A site made mostly of β-strands poses a double chemical problem. Its exposed backbone groups need hydrogen-bond partners in a precise geometry, while the nonpolar side chains beside them need a complementary surface to shield them from water. Here the site belongs to a DUF4399 domain-containing protein, and the binder is a nanobody. All structures and binding effects described, however plausible, are computed predictions rather than measurements.

Target sequence: MTISVQWTGPELVPAANATRLEDYHLHYFLDEDATPYLNTSTLTPVPMGNPRIVHTANLQVPFEGVPAGSHTVTVMLSGSNHITVTPPLSAQVTFTAQ

Starting nanobody: QVQLQESGGGLVQAGGSLRLSCAASGNISSYDATGWYRQAPGKERELVAGISSGGSTNYADSVKGRFTISRDNAKNTVYLQMNSLKPEDTAVYYCAVASISRGPYLLIVHYWGQGTQVTVSS

Predicted starting complex, target first:
């Protein structure tokens, strides 16, 4: 199963290649609540190391081995420091896996 | 939550018609757009037809005048009426929903159905 993204802004830059805060990338949250990281008052970075949260400049992300049932993927844009842009940009889809 | 179930595919002779249905278990009007894509063997998936939440439609040039997308919000169903079918219309047809975040730029996230095979014989 693959989540596809269309992005009309500047070319995304992997965090490893970033030289500016305005070098943006995406975070794909599989069944994880993104709300704490979209809060422009707290400016909480998206955590690294969670296998359900993919940090990437890629516009397509495959999710393998997803259990049967209902799942939600939230995609959000961040600067190179993993902090939400202001105003936040995020969208989510809910799907059923077989 | 939206579960997408495509139906109505099958084998049809050239010049024939099929009506594809995409039934959602959730509220399809909660998404910003829905549409149909297709993928023929060895080719990339391409947009066939889309309909926005406001009812605006768009079509690939290769299907204009032959295919019609419509939506029944009461049934949470999107239809693709496919007329004057050609062998080059042979593909797996996927229903998709899209969620759009708008700012200085657009971020659009798609979820795809499982697909239904359409085969048009000469």
């Amino acid at each position: 199963m693959t989540i596809s993204v269309q992005w009309t802004g500047p070319e995304l830059v992997p965090a490893a290649n970033a030289t500016r805060l305005e070098d943006y990338h995406l975070h794909y949250f599989l069944d994880e609540d993104a709300t704490p990281y979209l809060n422009t008052s707290t400016l909480t970075p998206v955590p690294m190391g969670n296998p359900r949260i993919v940090h990437t400049a890629n516009l397509q992300v495959p999710f393998e081995g997803v259990p049967a049932g209902s799942h939600t993927v939230t995609v959000m844009l961040s600067g190179s420091n993993h902090i939400t842009v202001t105003p936040p940009l995020s969208a989510q889809v809910t799907f059923t896996a077989q | 939550q939206v579960q997408l179930q495509e139906s109505g595919g099958g084998l049809v002779q050239a010049g024939g018609s099929l009506r594809l249905s995409c039934a959602a278990s959730g509220n399809i009007s909660s998404y910003d757009a829905t549409g149909w894509y297709r993928q023929a063997p060895g080719k990339e998936r391409e947009l066939v037809a889309g309909i926005s939440s406001g009812g605006s439609t768009n079509y690939a040039d290769s299907v204009k005048g032959r295919f019609t997308i419509s939506r029944d919000n009461a049934k949470n169903t999107v239809y693709l009426q496919m007329n004057s079918l050609k062998p080059e219309d042979t593909a797996v047809y996927y229903c998709a929903v899209a969620s759009i975040s708008r700012g200085p730029y657009l971020l659009i996230v798609h979820y795809w159905g499982q697909g239904t095979q359409v085969t048009v014989s000469s």

Numbering is sequential along each chain and follows no antibody scheme. In the starting model, binder residues Leu106, Ile108 and His110, in the third complementarity-determining region (CDR3), pair backbone to backbone with target Thr8, Gln6 and Ser4. Each step makes substitutions in the best design so far, initially this nanobody, and is judged against it.

## Step 1: Tyr31 and Ser99

The variant has isoleucine in place of Tyr31 (CDR1) and aspartate in place of Ser99 (CDR3). The tyrosine rests on target Val93 and hydrogen-bonds to the Thr94 backbone; the serine bonds to the target's Gln92 backbone. The predicted result is much poorer binding. No reliable pose emerges, but losing hydroxyl donors may leave target backbone groups unsatisfied.

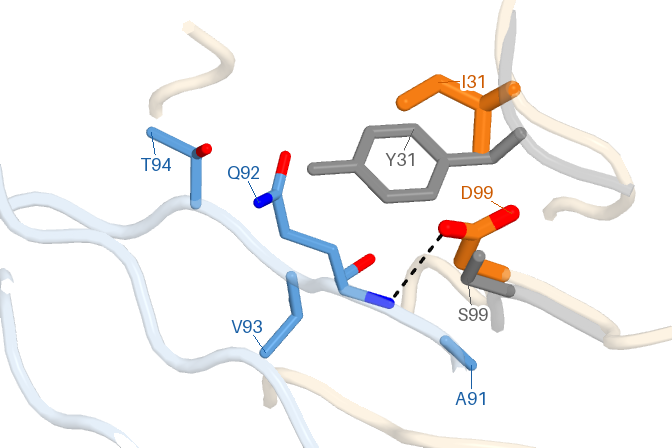
Aspartate in place of Ser99 and isoleucine in place of Tyr31 near target Gln92 to Thr94, with old side chains gray, new ones orange and target residues blue. In every panel, a dashed line is a polar contact in that particular model; the text follows the consensus of the predictions, so the two can differ.

## Step 2: Tyr105 and Tyr111

CDR3 receives serine in place of Tyr105, which covers target Trp7 to Pro10, and asparagine in place of Tyr111, which lies against target Val93 and Phe95. Modelled binding falls far short of the best design so far. The new contacts are uncertain, though small polar groups would presumably bury less surface.

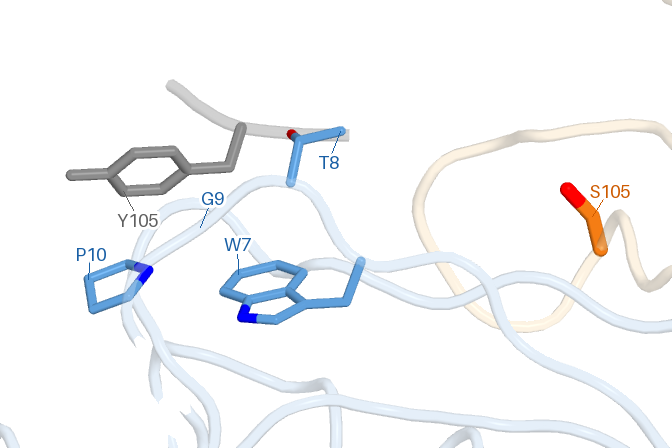
Serine in place of Tyr105, overlaid on the earlier pose beside target Trp7 to Pro10.

## Step 3: Ile28, Ser99 and Ser101

This step puts leucine in place of Ile28 (CDR1), threonine in place of Ser99 and histidine in place of Ser101 (CDR3). Ile28 has no steady contact, Ser99 bonds to target Gln92, and Ser101 sits against target Leu89 and Ser90, bonding to the latter's backbone. Afterwards the binder is expected to bind more loosely. Its placement is unresolved; crowding by histidine is one possible cause.

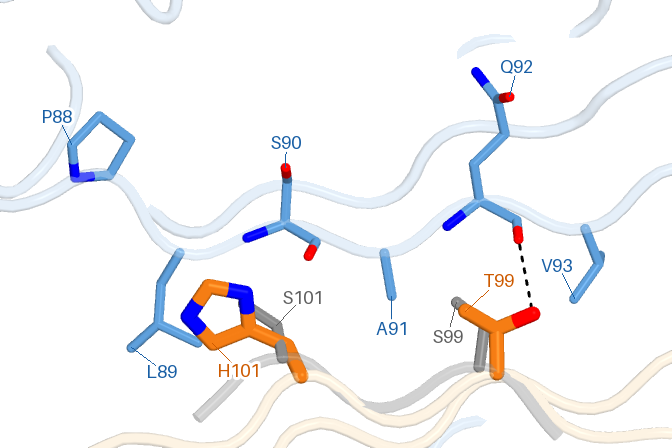
Histidine in place of Ser101 and threonine in place of Ser99, with target Pro88 to Val93.

## Step 4: Tyr31 and Val109

Leucine in place of Tyr31, the partner of target Val93 and Thr94, accompanies threonine in place of Val109, a CDR3 residue nestled against target Val75, Ala91 and Val93. Assessed against the target, the variant shows a large loss in predicted affinity. No dependable structure results, but a hydroxyl would plausibly be costly to bury in this nonpolar patch.

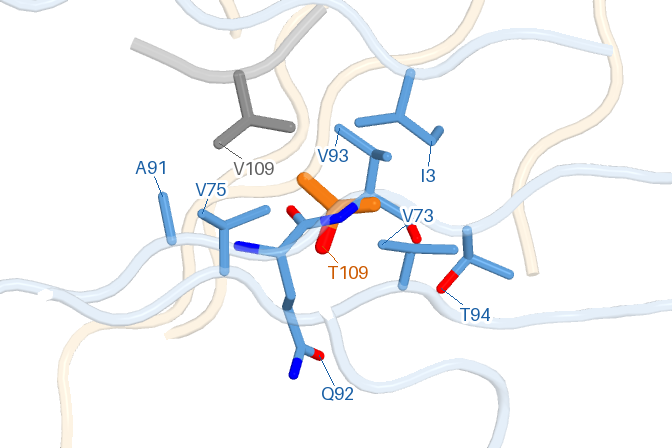
Threonine in place of Val109, superimposed on the earlier pose near target Val75, Ala91 and Val93.

## Step 5: Ser101 and Tyr111

The binder takes arginine in place of Ser101, beside target Leu89 and Ser90, and tryptophan in place of Tyr111, beside target Val93 and Phe95. Computed affinity decreases relative to the best design so far. The contacts cannot be assigned, although either larger side chain could be hard to accommodate.

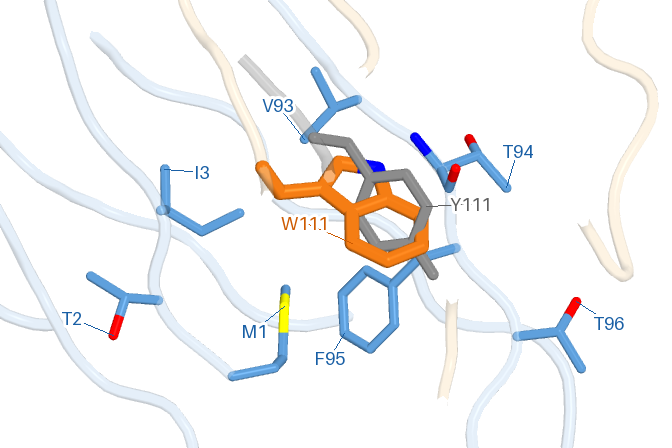
Tryptophan in place of Tyr111, with target Ile3, Val93 and Phe95.

## Step 6: Arg102 and Tyr105

CDR3 carries proline in place of Arg102, which grazes target Leu89, and phenylalanine in place of Tyr105, which spans target Trp7 to Pro10. The net prediction is much weaker binding. Without a trustworthy pose, a backbone constraint from proline cannot be separated from loss of the tyrosine hydroxyl.

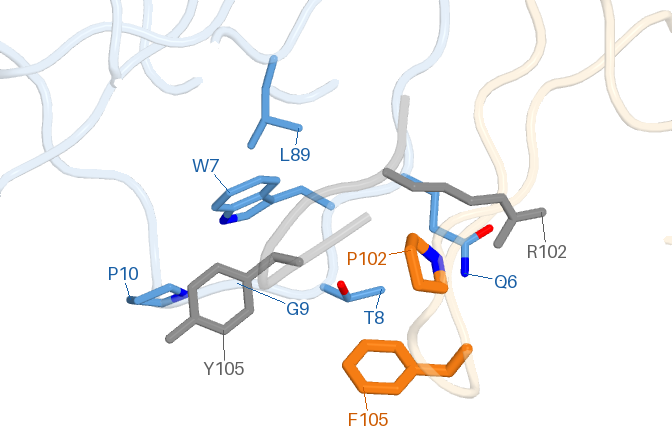
Phenylalanine in place of Tyr105 and proline in place of Arg102, overlaid on the earlier pose near target Trp7, Pro10 and Leu89.

## Step 7: Leu106, Val109 and His110

The paired strand receives histidine in place of Leu106, tyrosine in place of Val109 and asparagine in place of His110. The original residues meet target Thr8, the Val75 patch and Ser4, respectively. In predicted binding, the variant greatly underperforms the best design so far. Its geometry is unsettled, but a bulky tyrosine might push the strands apart.

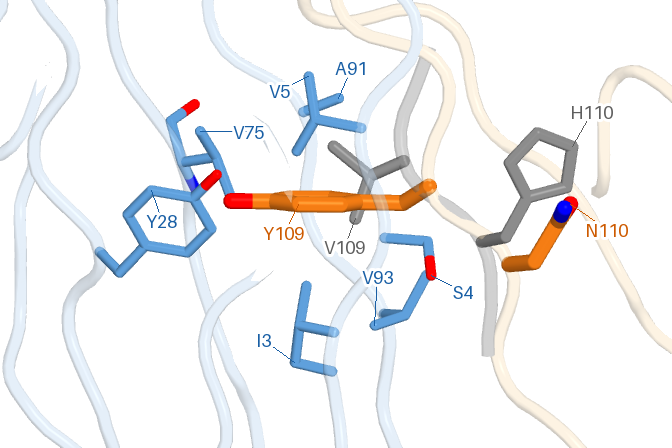
Tyrosine in place of Val109 and asparagine in place of His110, set on the earlier pose near target Ser4, Val75 and Val93.

## Step 8: Tyr31 and Leu107

Asparagine in place of Tyr31, which contacts target Val93 and Thr94, comes with threonine in place of Leu107, a CDR3 neighbour of target Trp7 and Ser90. After these substitutions, the binder is predicted to hold far more loosely. No clear arrangement is found; both changes probably sacrifice nonpolar contact.

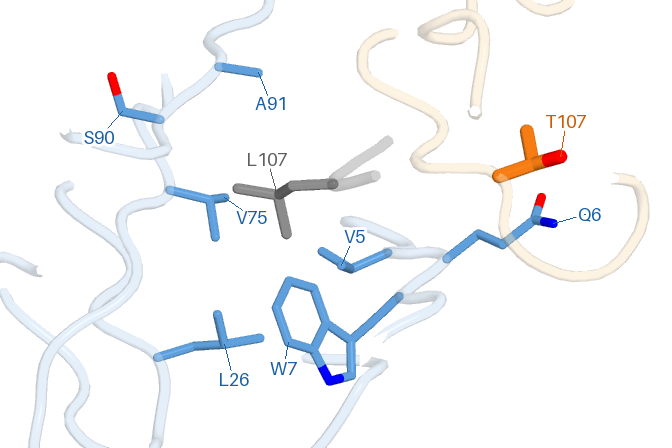
Threonine in place of Leu107, overlaid on the earlier pose near target Trp7 and Ser90.

## Step 9: Leu106 and Leu107

The variant has glutamine in place of Leu106, which pairs with target Thr8, and glutamate in place of Leu107, which touches target Trp7 and Ser90. Against the target, it registers a large computed loss in affinity. The pose is indeterminate, but stripping water from a carboxylate beside tryptophan is likely unfavorable.

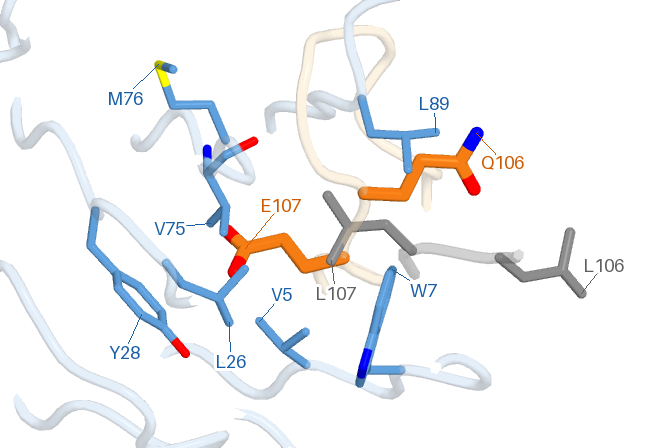
Glutamine in place of Leu106 and glutamate in place of Leu107, set on the earlier pose near target Trp7, Leu26 and Leu89.

## Step 10: Ser99, Val109 and His110

This step combines threonine in place of Ser99, alanine in place of Val109 and tyrosine in place of His110. The outgoing residues engage target Gln92, the Val75 patch and Ser4, respectively. Predicted affinity drops sharply from that of the best design so far. New contacts remain unknown, though alanine may leave the patch underfilled.

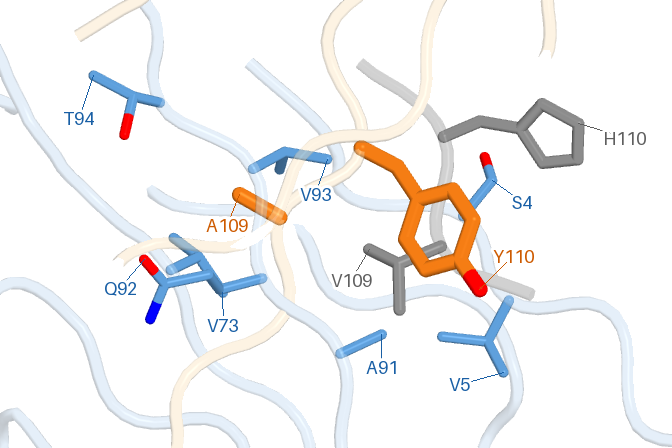
Tyrosine in place of His110 and alanine in place of Val109, overlaid on the earlier pose near target Ser4, Ala91 and Val93.

## Step 11: Ser101, Tyr105 and Leu107

CDR3 takes tyrosine in place of Ser101, arginine in place of Tyr105 and glutamate in place of Leu107. Together the old residues cover target Leu89, Ser90 and Trp7 to Pro10. The computed verdict is far poorer binding. No convincing complex emerges, perhaps because added bulk and charge suit this largely nonpolar surface badly.

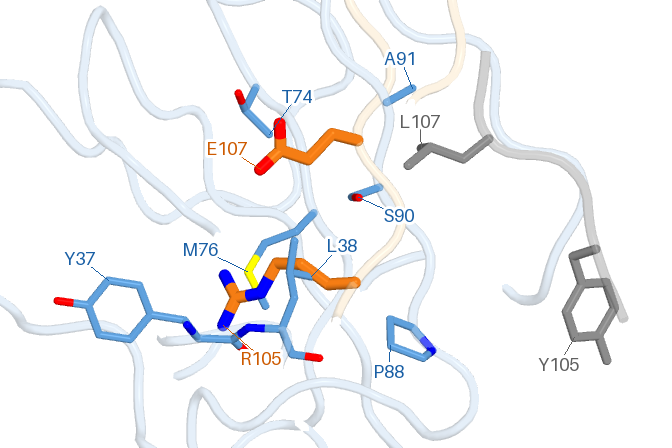
Glutamate in place of Leu107 and arginine in place of Tyr105, superimposed on the earlier pose with target Met76, Pro88 and Ser90.

## Step 12: Ser99 and Tyr105

Lysine in place of Ser99, which bonds to the target's Gln92 backbone, joins aspartate in place of Tyr105, which lies over target Trp7 to Pro10. Modelled binding trails the best design so far by a wide margin. The contacts are undefined, but neither neighbourhood offers an obvious countercharge to repay desolvation.

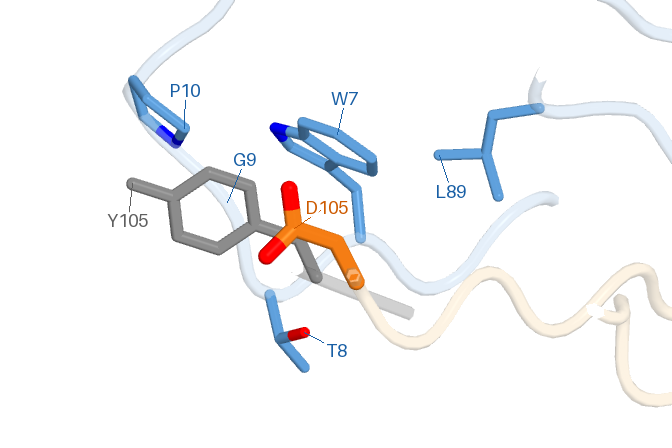
Aspartate in place of Tyr105, with target Trp7 to Pro10 and Leu89.

## Step 13: Ala98 and Ser99

CDR3 receives glycine in place of Ala98, which has no persistent contact, and threonine in place of Ser99, the partner of target Gln92. The binder is now expected to bind more tightly, and both substitutions are carried forward.

Thr99 keeps the hydrogen bond and also presses against target Gln92 and Val93, plausibly through its added methyl group. Gly98 only brushes target Val93, and binder Leu107 loses contact with target Trp7. Threonine also appears in the unfavorable steps 3 and 10, so either its companions there outweigh it or glycine matters here.

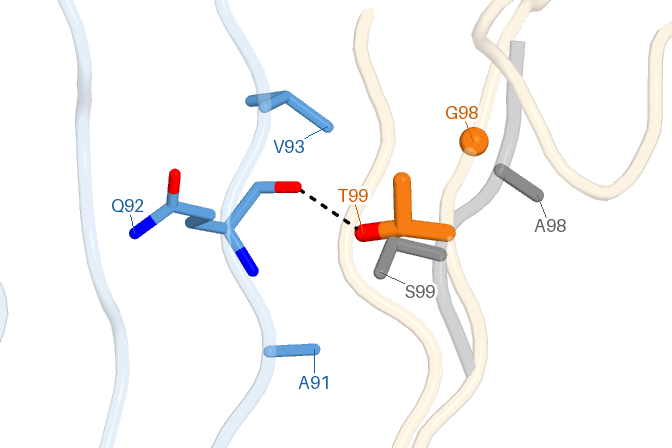
Threonine in place of Ser99 and glycine in place of Ala98, with target Ala91 to Val93.

## Step 14: Ser101 and His110

The variant has glutamine in place of Ser101, which bonds to the target's Ser90 backbone, and asparagine in place of His110, which pairs with target Ser4 and touches Gln6. Evaluated against the target, it shows a large loss in predicted affinity. The pose is unreliable, but glutamine may be too long to reproduce serine's bond.

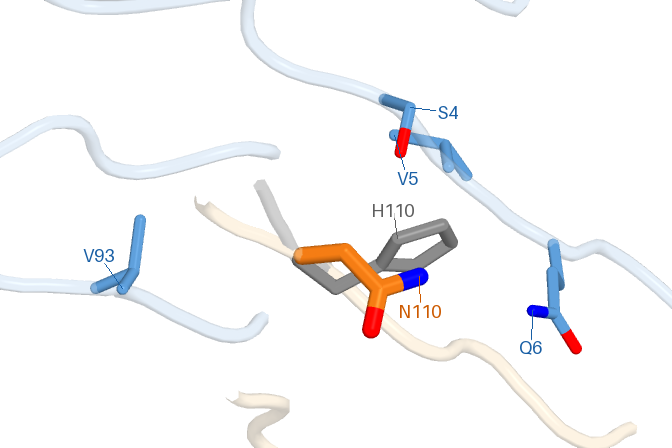
Asparagine in place of His110, with target Ser4, Gln6 and Val93.

## Step 15: Ala33, Ile100 and Tyr105

This step puts tyrosine in place of Ala33 (CDR1), serine in place of Ile100 (CDR3) and leucine in place of Tyr105. Ala33 makes no steady contact, Ile100 grazes target Ala91, and Tyr105 covers target Trp7 to Pro10. Predicted affinity increases over the best design so far, and all three substitutions are kept.

Tyr33 and Ser100 engage the target no more than their predecessors, whereas Leu105 lies against target Trp7 and Leu89 and pairs with the Thr8 backbone. The pose shifts, and the strand pairing slips by one residue: binder Leu107 now faces target Gln6, and binder Val109 faces target Ser4. Framework Tyr37 reaches target Gln6, while binder Arg102 meets target Pro87 and bonds to its backbone. In exchange, the binder loses Gln3's contact with target Phe95, Tyr31's bond to target Thr94 and Thr99's packing against target Gln92. Leucine may favor this new register, but its contribution is not isolated.

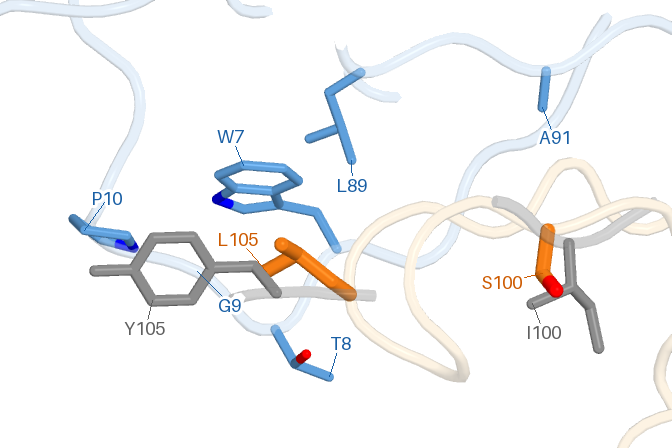
Leucine in place of Tyr105 and serine in place of Ile100, with target Trp7, Thr8, Leu89 and Ala91.

## Step 16: Pro104, Leu105 and Leu106

CDR3 takes valine in place of Pro104, isoleucine in place of Leu105 and isoleucine in place of Leu106. The backbones of Pro104 and Leu105 bond to target Thr8, and both leucines contact target Trp7 and Leu89. The predicted outcome is much poorer binding. No secure pose is available, but β-branching may distort the packing, and removing proline may loosen the loop.

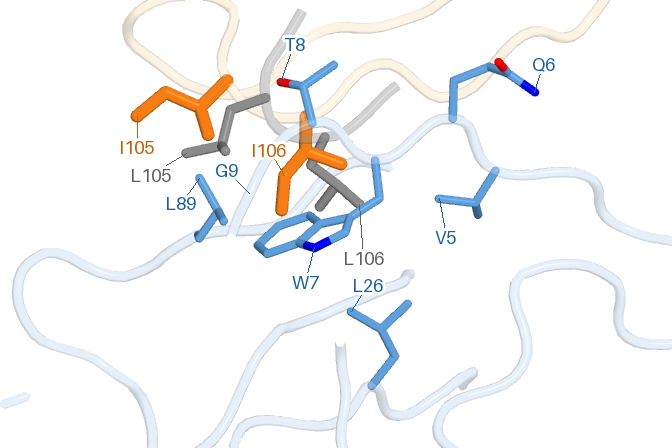
Isoleucine in place of both Leu105 and Leu106, overlaid on the earlier pose near target Trp7, Thr8 and Leu89.

## What the target asks of a binder

The best design overall comes from step 15 and carries Tyr33, Gly98, Thr99, Ser100 and Leu105. Its predicted binding is far better than the starting nanobody's, although the interface is modelled with only moderate confidence.

Final nanobody: QVQLQESGGGLVQAGGSLRLSCAASGNISSYDYTGWYRQAPGKERELVAGISSGGSTNYADSVKGRFTISRDNAKNTVYLQMNSLKPEDTAVYYCAVGTSSRGPLLLIVHYWGQGTQVTVSS

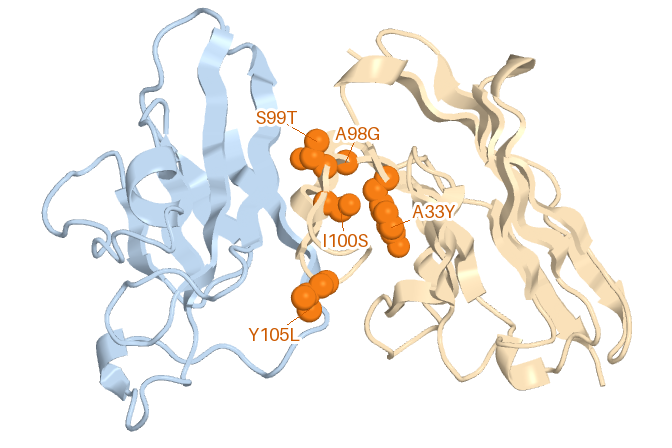
The final complex, with the target pale blue, the binder pale orange and side chains that differ from the start as orange spheres.

The predictions favor a CDR3 strand whose backbone pairs with target Thr8, Gln6 and Ser4, here through binder positions 105, 107 and 109. Nonpolar side chains complete the fit: leucines at 105 and 106 against target Trp7 and Leu89, and isoleucine at 108 against target Val75, Ala91 and Val93. Small hydroxyl-bearing residues at binder positions 99 and 101 suit the target backbone at Gln92 and Ser90. Binder Arg102 and His110 extend the interface over target Pro87 and Val93, while framework Tyr37 and Trp112 cover target Gln6.

The predictions disfavor variants with charge at binder position 99, bulk at 101, or polar and charged replacements for the strand's nonpolar residues. Even conservative changes at 104 to 106 fare badly together. Because every step combines substitutions and the register can shift, these preferences are inferences, best applied according to the target surface each side chain faces.